# Tuning a minibinder against chromophore lyase CpcS/CpeS

The target was chromophore lyase CpcS/CpeS: MTISDFFQHRAGTWASQRTSHHLIIKKSESGKSEIKVEFLEANTPDVTALCQEYNFDPTQAICGAKVTWDGSMEWDKGEDKHQGSTIIVAIAEGENIQSGKLLRQQGYAEKAPVVGRYVMGEDGVLSLITEYGTLYSEEKLWFPRPNVCMRAGITIGMSNVASYCTEIRKAT

The starting binder was: GFEEILKTTVDLVKAGKKDEAKRLVKASIEAGKVSTENMLKIYKALFKVASPRTLIEFYHLMMSYI

The predicted pose of the binder on its target:
């Protein structure tokens, strides 16, 4: 499975349930969301724009995805819903397209662009890695079945979080 | 010490002996030899060597003590 095959398989609408443990405050939480993933060809305007924002040559882009989520947390059902969107782009850094850079559209309050990495494993497991200062974040994604995506995550830094997520493709 | 527990856990997982690794980690936590911070070090190290299923099994094992 190539990185592009993985991104194409992620396309769709997903019912997502995440469980997280916050190790510093010793608190767990669970949440549900709907995640919409749109596959983006390398030459789409959104992919080119994100490459230009990060000063990467757009011809190095393999593909991207637009990810939109709409969810709520158990205690946060009032005024705020956890809604948002982002664009991610995979960038080849040479002949081996199975590893490279990962660009992510940042929110307005973010101080500096952070370039991540991706590794597409031969076992069909995608690893997404971000390192910045003392921050380390890694997420593994895989499909135990064609319509099930699982994710395992770790974040170390200001907060220490371990999480996993089960996502089931919704019928369209 | 903890560094030996970490090394042995990683080596057992790499050798496909996940049940033995889980027993070692469980016993070490219950003996007070693995702090919450050290649980995270184990989990981080396992991201490099463990199958996805093994990762989730260790997640549930260690987080049951928090």
């Amino acid at each position: 499975m190539t990185i592009s095959d993985f991104f194409q398989h992620r396309a769709g609408t997903w019912a997502s349930q995440r469980t997280s443990h916050h190790l510093i405050i010793k608190k767990s939480e669970s949440g549900k969301s709907e995640i919409k993933v749109e596959f983006l060809e390398a030459n789409t305007p959104d992919v080119t724009a994100l490459c230009q924002e990060y000063n990467f040559d757009p011809t190095q882009a393999i593909c991207g995805a637009k990810v939109t989520w709409d969810g709520s947390m158990e205690w946060d059902k009032g005024e705020d819903k956890h809604q948002g969107s982002t664009i991610i782009v995979a960038i080849a850094e040479g002949e081996n397209i199975q590893s490279g850079k990962l660009l992510r559209q940042q929110g307005y309050a973010e101080k500096a662009p952070v370039v991540g990495r991706y590794v597409m494993g031969e076992d069909g497991v995608l690893s997404l890695i971000t390192e910045y200062g003392t921050l380390y974040s890694e997420e593994k994604l895989w499909f135990p079945r064609p319509n099930v995506c699982m994710r395992a995550g770790i974040t170390i830094g200001m907060s220490n979080v371990a999480s996993y997520c089960t996502e089931i493709r919704k019928a369209t | 010490g903890f560094e030996e527990i970490l090394k042995t856990t990683v080596d057992l997982v790499k050798a496909g002996k996940k049940d033995e690794a889980k027993r070692l980690v469980k016993a070490s936590i219950e003996a007070g030899k693995v702090s919450t911070e050290n649980m995270l070090k184990i989990y981080k190290a396992l991201f490099k060597v463990a199958s996805p299923r093994t990762l989730i099994e260790f997640y549930h094992l260690m987080m049951s003590y928090i």

All structures and binding effects described here, however plausible, were computed rather than measured.

## Helix 3 and its neighbors on the target's strands

In step 1, T9I, S35D and F47R greatly weakened the predicted association relative to the starting design. On binder helix 3, F47 had lain against target E138, K140, A152, G153 and I154. Arginine formed a salt bridge with E138 but covered less of that patch. Binder positions 9 and 35 made no lasting target contact, although their substitutions could have affected the fold. The starting design remained the current lead.

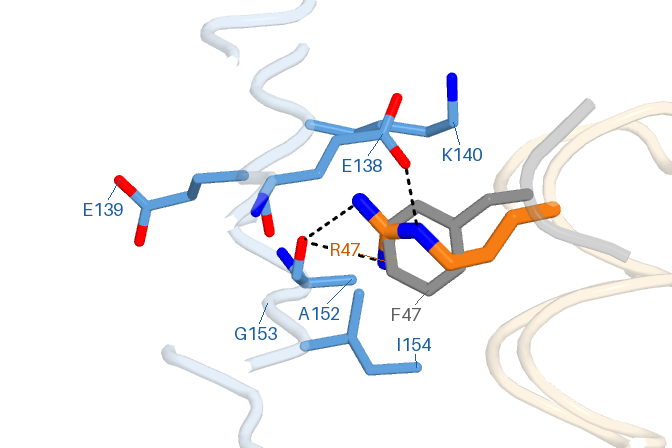
Binder F47R, with the old side chain gray, the new one orange, and target residues including E138, K140 and I154 blue. Only one of the repeated predictions is pictured each time, with dashes for its possible hydrogen bonds; the discussion ignores those that don't recur across predictions.

Step 2 combined L40I, Y43E and M63L, and was computed to be strongly destabilizing for binding. Binder L40 and Y43 had shared target I154, while M63 on helix 4 had met target H21 and L23. The variant could not be placed reliably, but a charged glutamate may have suited the nonpolar surface under Y43 poorly.

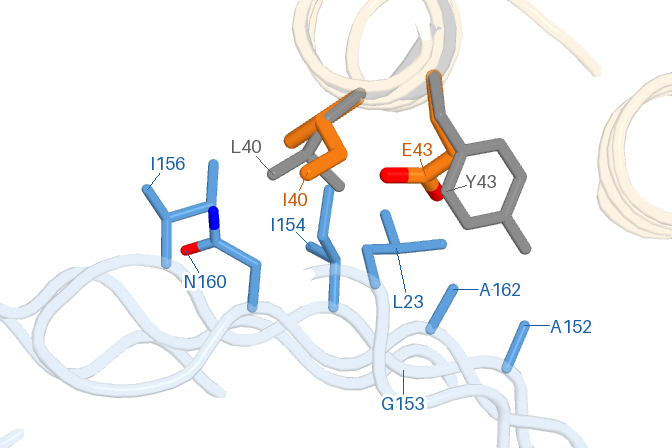
Y43E and L40I, laid onto the earlier pose, near target L23, I154 and A162.

With F47L, Y59Q and I66D in step 3, modelled binding deteriorated sharply. On binder helix 4, Y59 had hydrogen-bonded to target H21 and rested against A162, S163 and Y164, while the binder's terminal I66 had touched target L23 and K26. No dependable pose emerged. Losing two rings and a hydrophobic tail together plausibly removed too much packing surface.

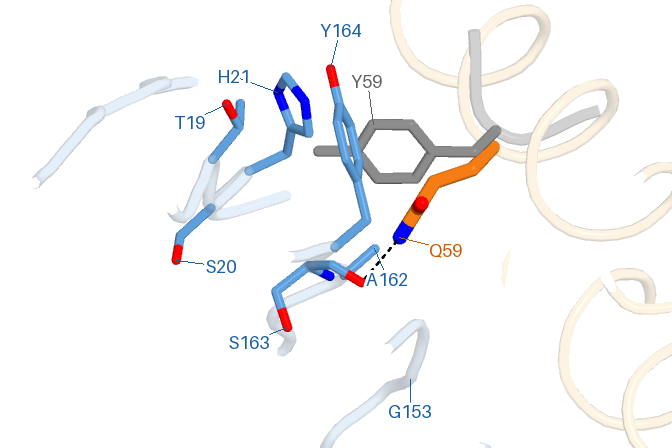
Y59Q beside target H21, A162, S163 and Y164.

The verdict on step 4, L40Q with P52K, was much reduced predicted binding. Binder L40 had nestled among target L23, I154, I156 and N160, and P52, early in helix 4, had met target V125 and W142. Both patches are largely nonpolar and would probably repay little of the cost of stripping water from polar side chains, though the new geometry was uncertain.

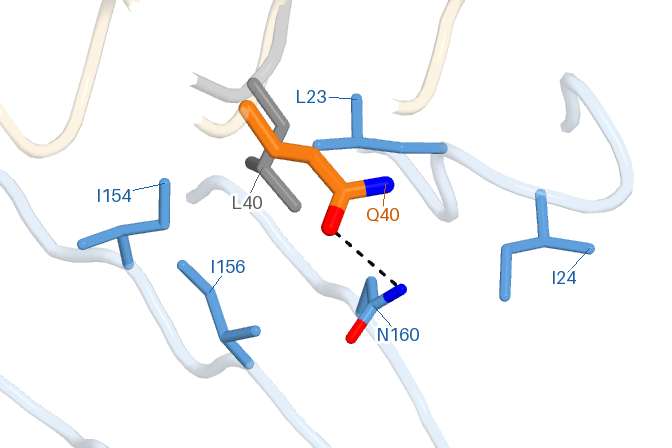
L40Q among target L23, I154, I156 and N160.

## Where helix 3 turns into helix 4

Introducing P52V and I56L in step 5 increased the binder's predicted affinity. Valine kept the contacts with target V125 and W142, leucine stayed against W142, and binder M63 gained a contact with target A162. Reshaping these side chains while keeping them hydrophobic may have seated helix 4 better, though neither was tested alone. Both were carried forward in the current lead.

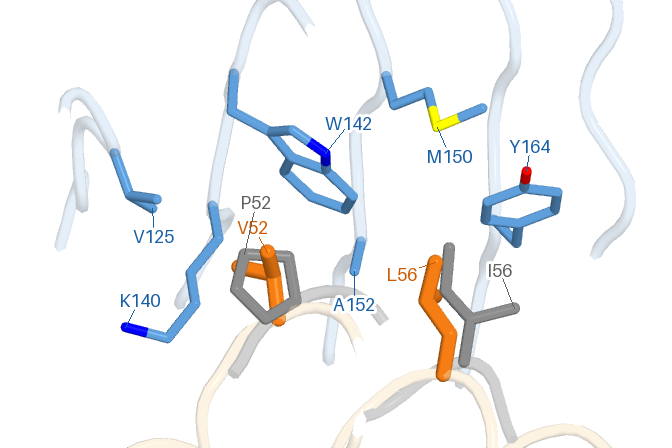
P52V and I56L beside target V125, K140 and W142.

Relative to the current lead, step 6's K44Y, F47R and I66Q greatly weakened the computed association. On binder helix 3, K44 had lain along target Y136 and I156, a reminder that lysine's long stem can pack like a hydrocarbon. All three substitutions replaced packing residues, but without a trustworthy pose their effects could not be traced.

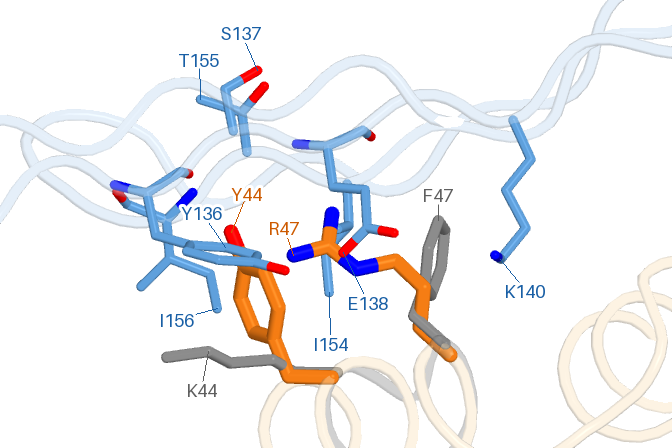
F47R and K44Y, laid onto the earlier pose, near target Y136, E138 and I156.

Step 7 brought F47N, K48F and L55A, a set predicted to be strongly destabilizing for binding. Asparagine hydrogen-bonded to target E138 but gave up the ring's contacts with A152, G153 and I154. Alanine on helix 4 no longer reached target K140, and binder position 48 only grazed target Y136 before and after. The smaller side chains probably left the interface underfilled.

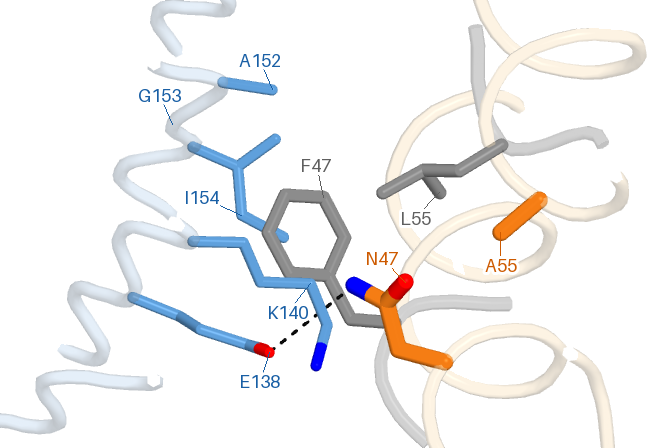
F47N and L55A near target E138, K140 and I154.

For step 8's Y43K, F47W and K48F variant, binding was expected to deteriorate severely. Binder Y43 and F47 had both covered target I154 from successive turns of helix 3. Lysine brought charge to that surface and tryptophan needed more room, but these remained possible explanations only, since the binder found no convincing placement.

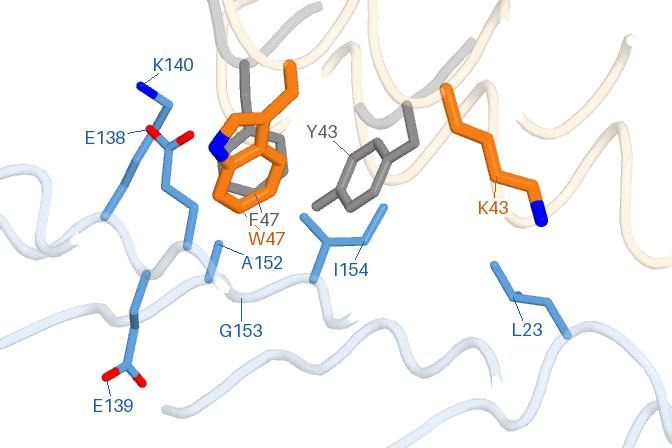
F47W and Y43K near target E138, K140, A152 and I154.

In step 9, the computed verdict on K22R, L40I and F47R was far poorer binding. Binder K22, on helix 2, had no persistent target contact, whereas L40 and F47 had both leaned on target I154. Disturbing both together may have loosened helix 3, although the modelled complex was too uncertain to show it.

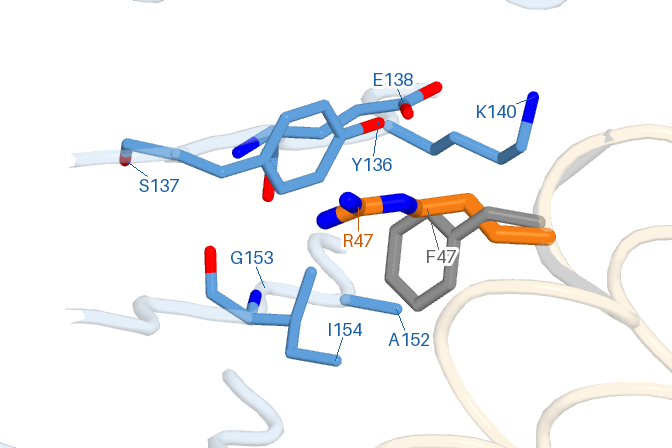
F47R, laid onto the earlier pose, near target Y136, E138 and K140.

Introducing L40I, F47R and V52D in step 10 sharply decreased predicted affinity. The binder shifted, its I40 lost target I154, and its R47 hydrogen-bonded to target Y136. Binder D52 formed a salt bridge with target K140 but left W142 and sat near the negatively charged D123. Repulsion and lost packing may have outweighed the new polar contacts.

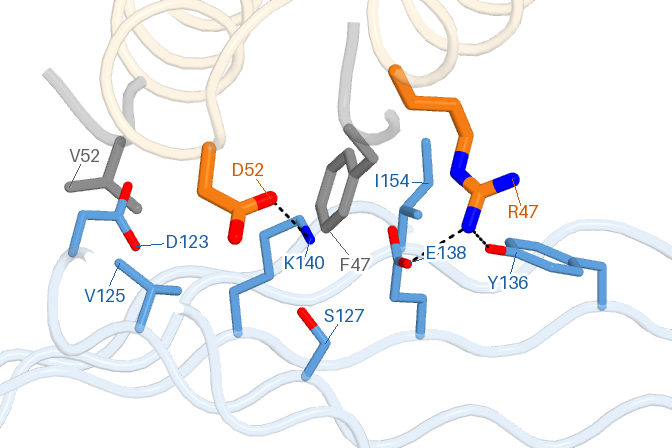
F47R and V52D among target D123, V125, Y136 and K140.

## The aromatic and aliphatic faces of both helices

Compared with the current lead, L56I and H60Y in step 11 weakened the predicted association. Back as isoleucine, binder residue 56 touched target W142 and Y164. Binder Y60 only brushed Y164, where histidine had held no steady contact, and binder M63 lost target A162. That contact had appeared in step 5, which hinted that side-chain shape at 56 influenced how helix 4 sat.

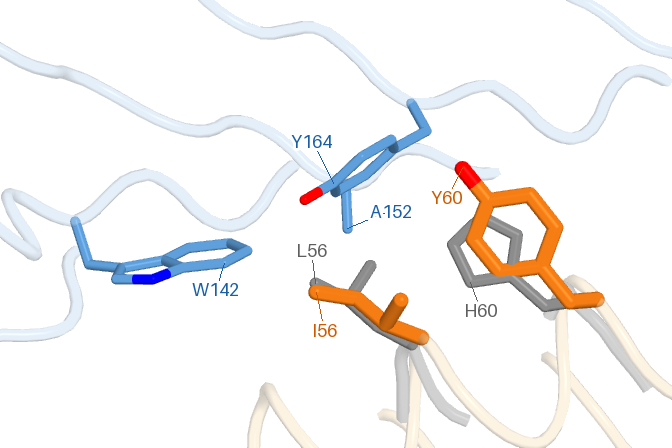
L56I and H60Y beside target W142, A152 and Y164.

Step 12 paired F47Y with I66F and was modelled as strongly destabilizing for binding. Tyrosine hydrogen-bonded to the target backbone at A152, G153 and I154, but no longer packed against the first two. Binder F66 lacked isoleucine's contact with target H21, and binder L40 lost target I154. The added hydrogen bonds apparently did not compensate for poorer packing.

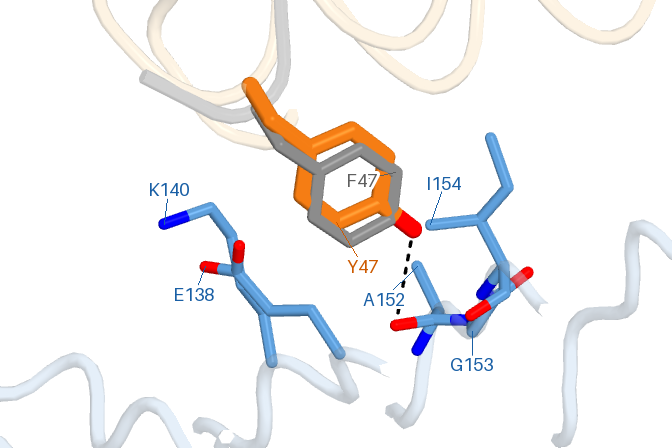
F47Y against target E138, K140, A152, G153 and I154.

With L40I and V52Y in step 13, predicted binding fell steeply, and no reliable pose was found. Isoleucine branches closer to the backbone than leucine, so it may have fitted less well between target L23 and I154. Equally, tyrosine may have been too bulky for valine's place beside target V125 and W142.

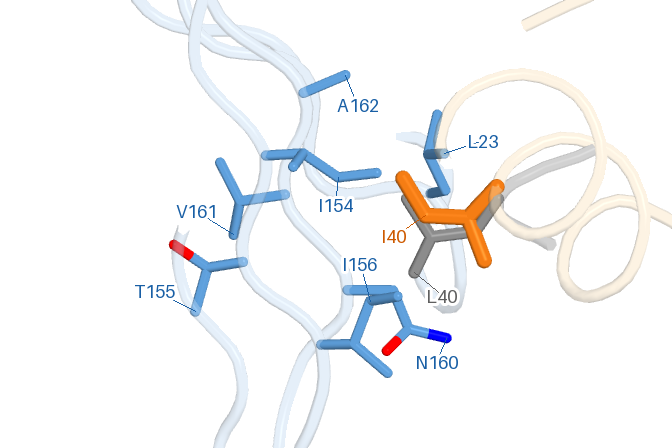
L40I among target L23, I154, I156 and N160.

The verdict on Y43W, L55E and M63I in step 14 was greatly reduced computed binding. Binder L55 had rested on target K140, and binder Y43 and M63 had both touched target A162. Glutamate could in principle pair with that lysine, but it removed a hydrophobic contact while the other substitutions reshaped nearby packing. The structure was too uncertain to separate these effects.

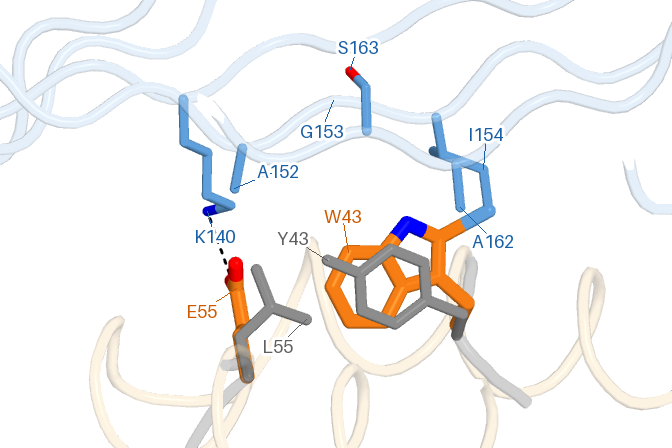
Y43W and L55E near target K140, I154 and A162.

Introducing L40N, V52T and Y59F in step 15 greatly lowered expected affinity. The first two put polar groups where the binder had met target L23, I154 and V125, and the third removed the hydroxyl from a tyrosine that had hydrogen-bonded to target H21. Any of these could have mattered, and no clear pose distinguished them.

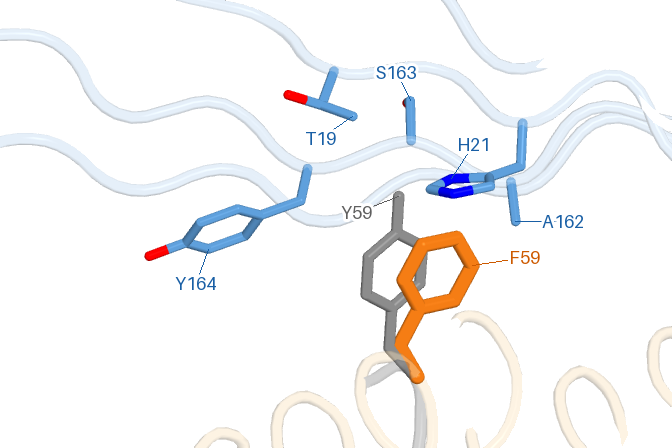
Y59F, laid onto the earlier pose, near target H21, A162 and Y164.

Against the current lead, step 16's T36I, K44V and L55Q left the modelled association far weaker. Binder T36 had touched target L23, binder K44 had spanned target Y136 and I156, and binder L55 had met target K140. Valine may have lacked the reach and glutamine the nonpolar surface to maintain this packing, though the variant's placement was unresolved.

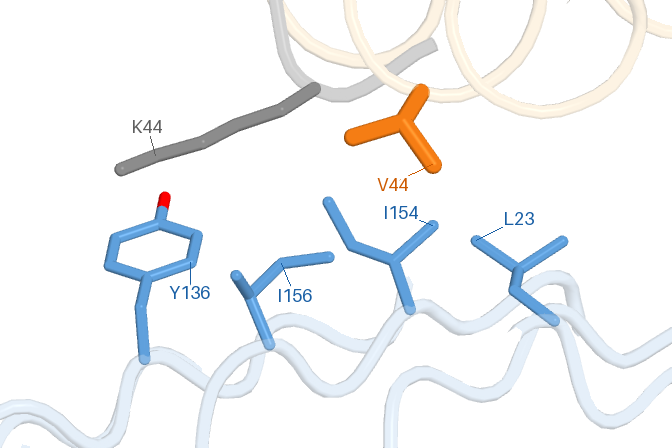
K44V near target Y136, I154 and I156.

Step 17 combined F47R, V52S and H60Y, and was predicted to be stabilizing for binding. The binder shifted, and its R47 traded phenylalanine's packing for a salt bridge with target E138 and a hydrogen bond to Y136. Binder S52 left target W142 but kept V125 and hydrogen-bonded to K140, without the charge that aspartate had brought near D123. Binder Y60 now lay against target W142, A152 and Y164.

Elsewhere, binder Y43 and R53 gained hydrogen bonds to target E138 and the D123 backbone, respectively, while binder Y59 lost its bond to target H21. F47R and H60Y had each appeared in poorer variants, so the benefit probably depended on the combination and the shifted pose. This variant became the current lead.

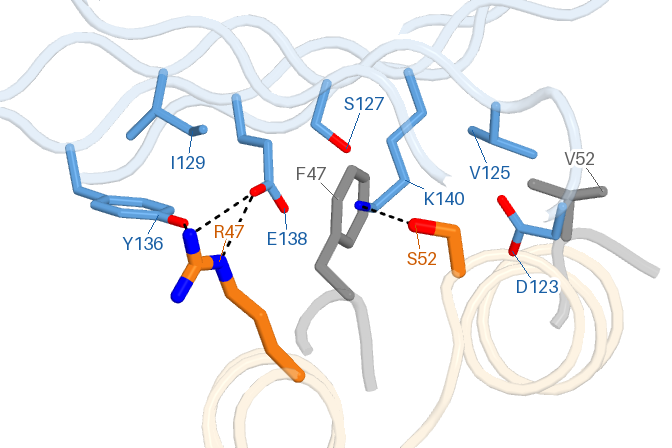
F47R and V52S among target D123, V125, Y136, E138 and K140.

## The interface as a whole

The best design came from step 17, carried F47R, P52S, I56L and H60Y relative to the start, and was predicted to bind far better than the starting binder, with a confidently modelled interface.

Its sequence was: GFEEILKTTVDLVKAGKKDEAKRLVKASIEAGKVSTENMLKIYKALRKVASSRTLLEFYYLMMSYI

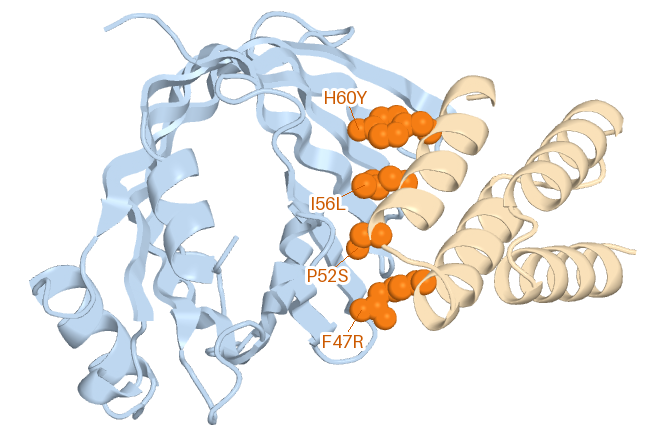
The final complex, with the target pale blue, the binder pale orange, and side chains that differ from the start as orange spheres.

The predictions favored hydrophobic packing from helices 3 and 4 across the target's strands, supported by well-placed polar contacts. On helix 3, that meant leucine at 40 against target L23, I154 and I156, tyrosine at 43 between target I154 and E138, and a long side chain at 44 reaching target I156. Position 47 suited phenylalanine in the original pose, or arginine facing target Y136 and E138 when accompanied by binder S52 and Y60.

On helix 4, they favored a small, uncharged residue at 52, leucine at 56 on target W142, tyrosines at 59 and 60 around target A152 and Y164, and methionine at 63 beside target H21. They disfavored variants that replaced binder L40, Y43, L55 or Y59, shrank residue 47, or put charge or bulk at 52. Because substitutions always came in groups, these preferences applied to combinations more securely than to any single residue.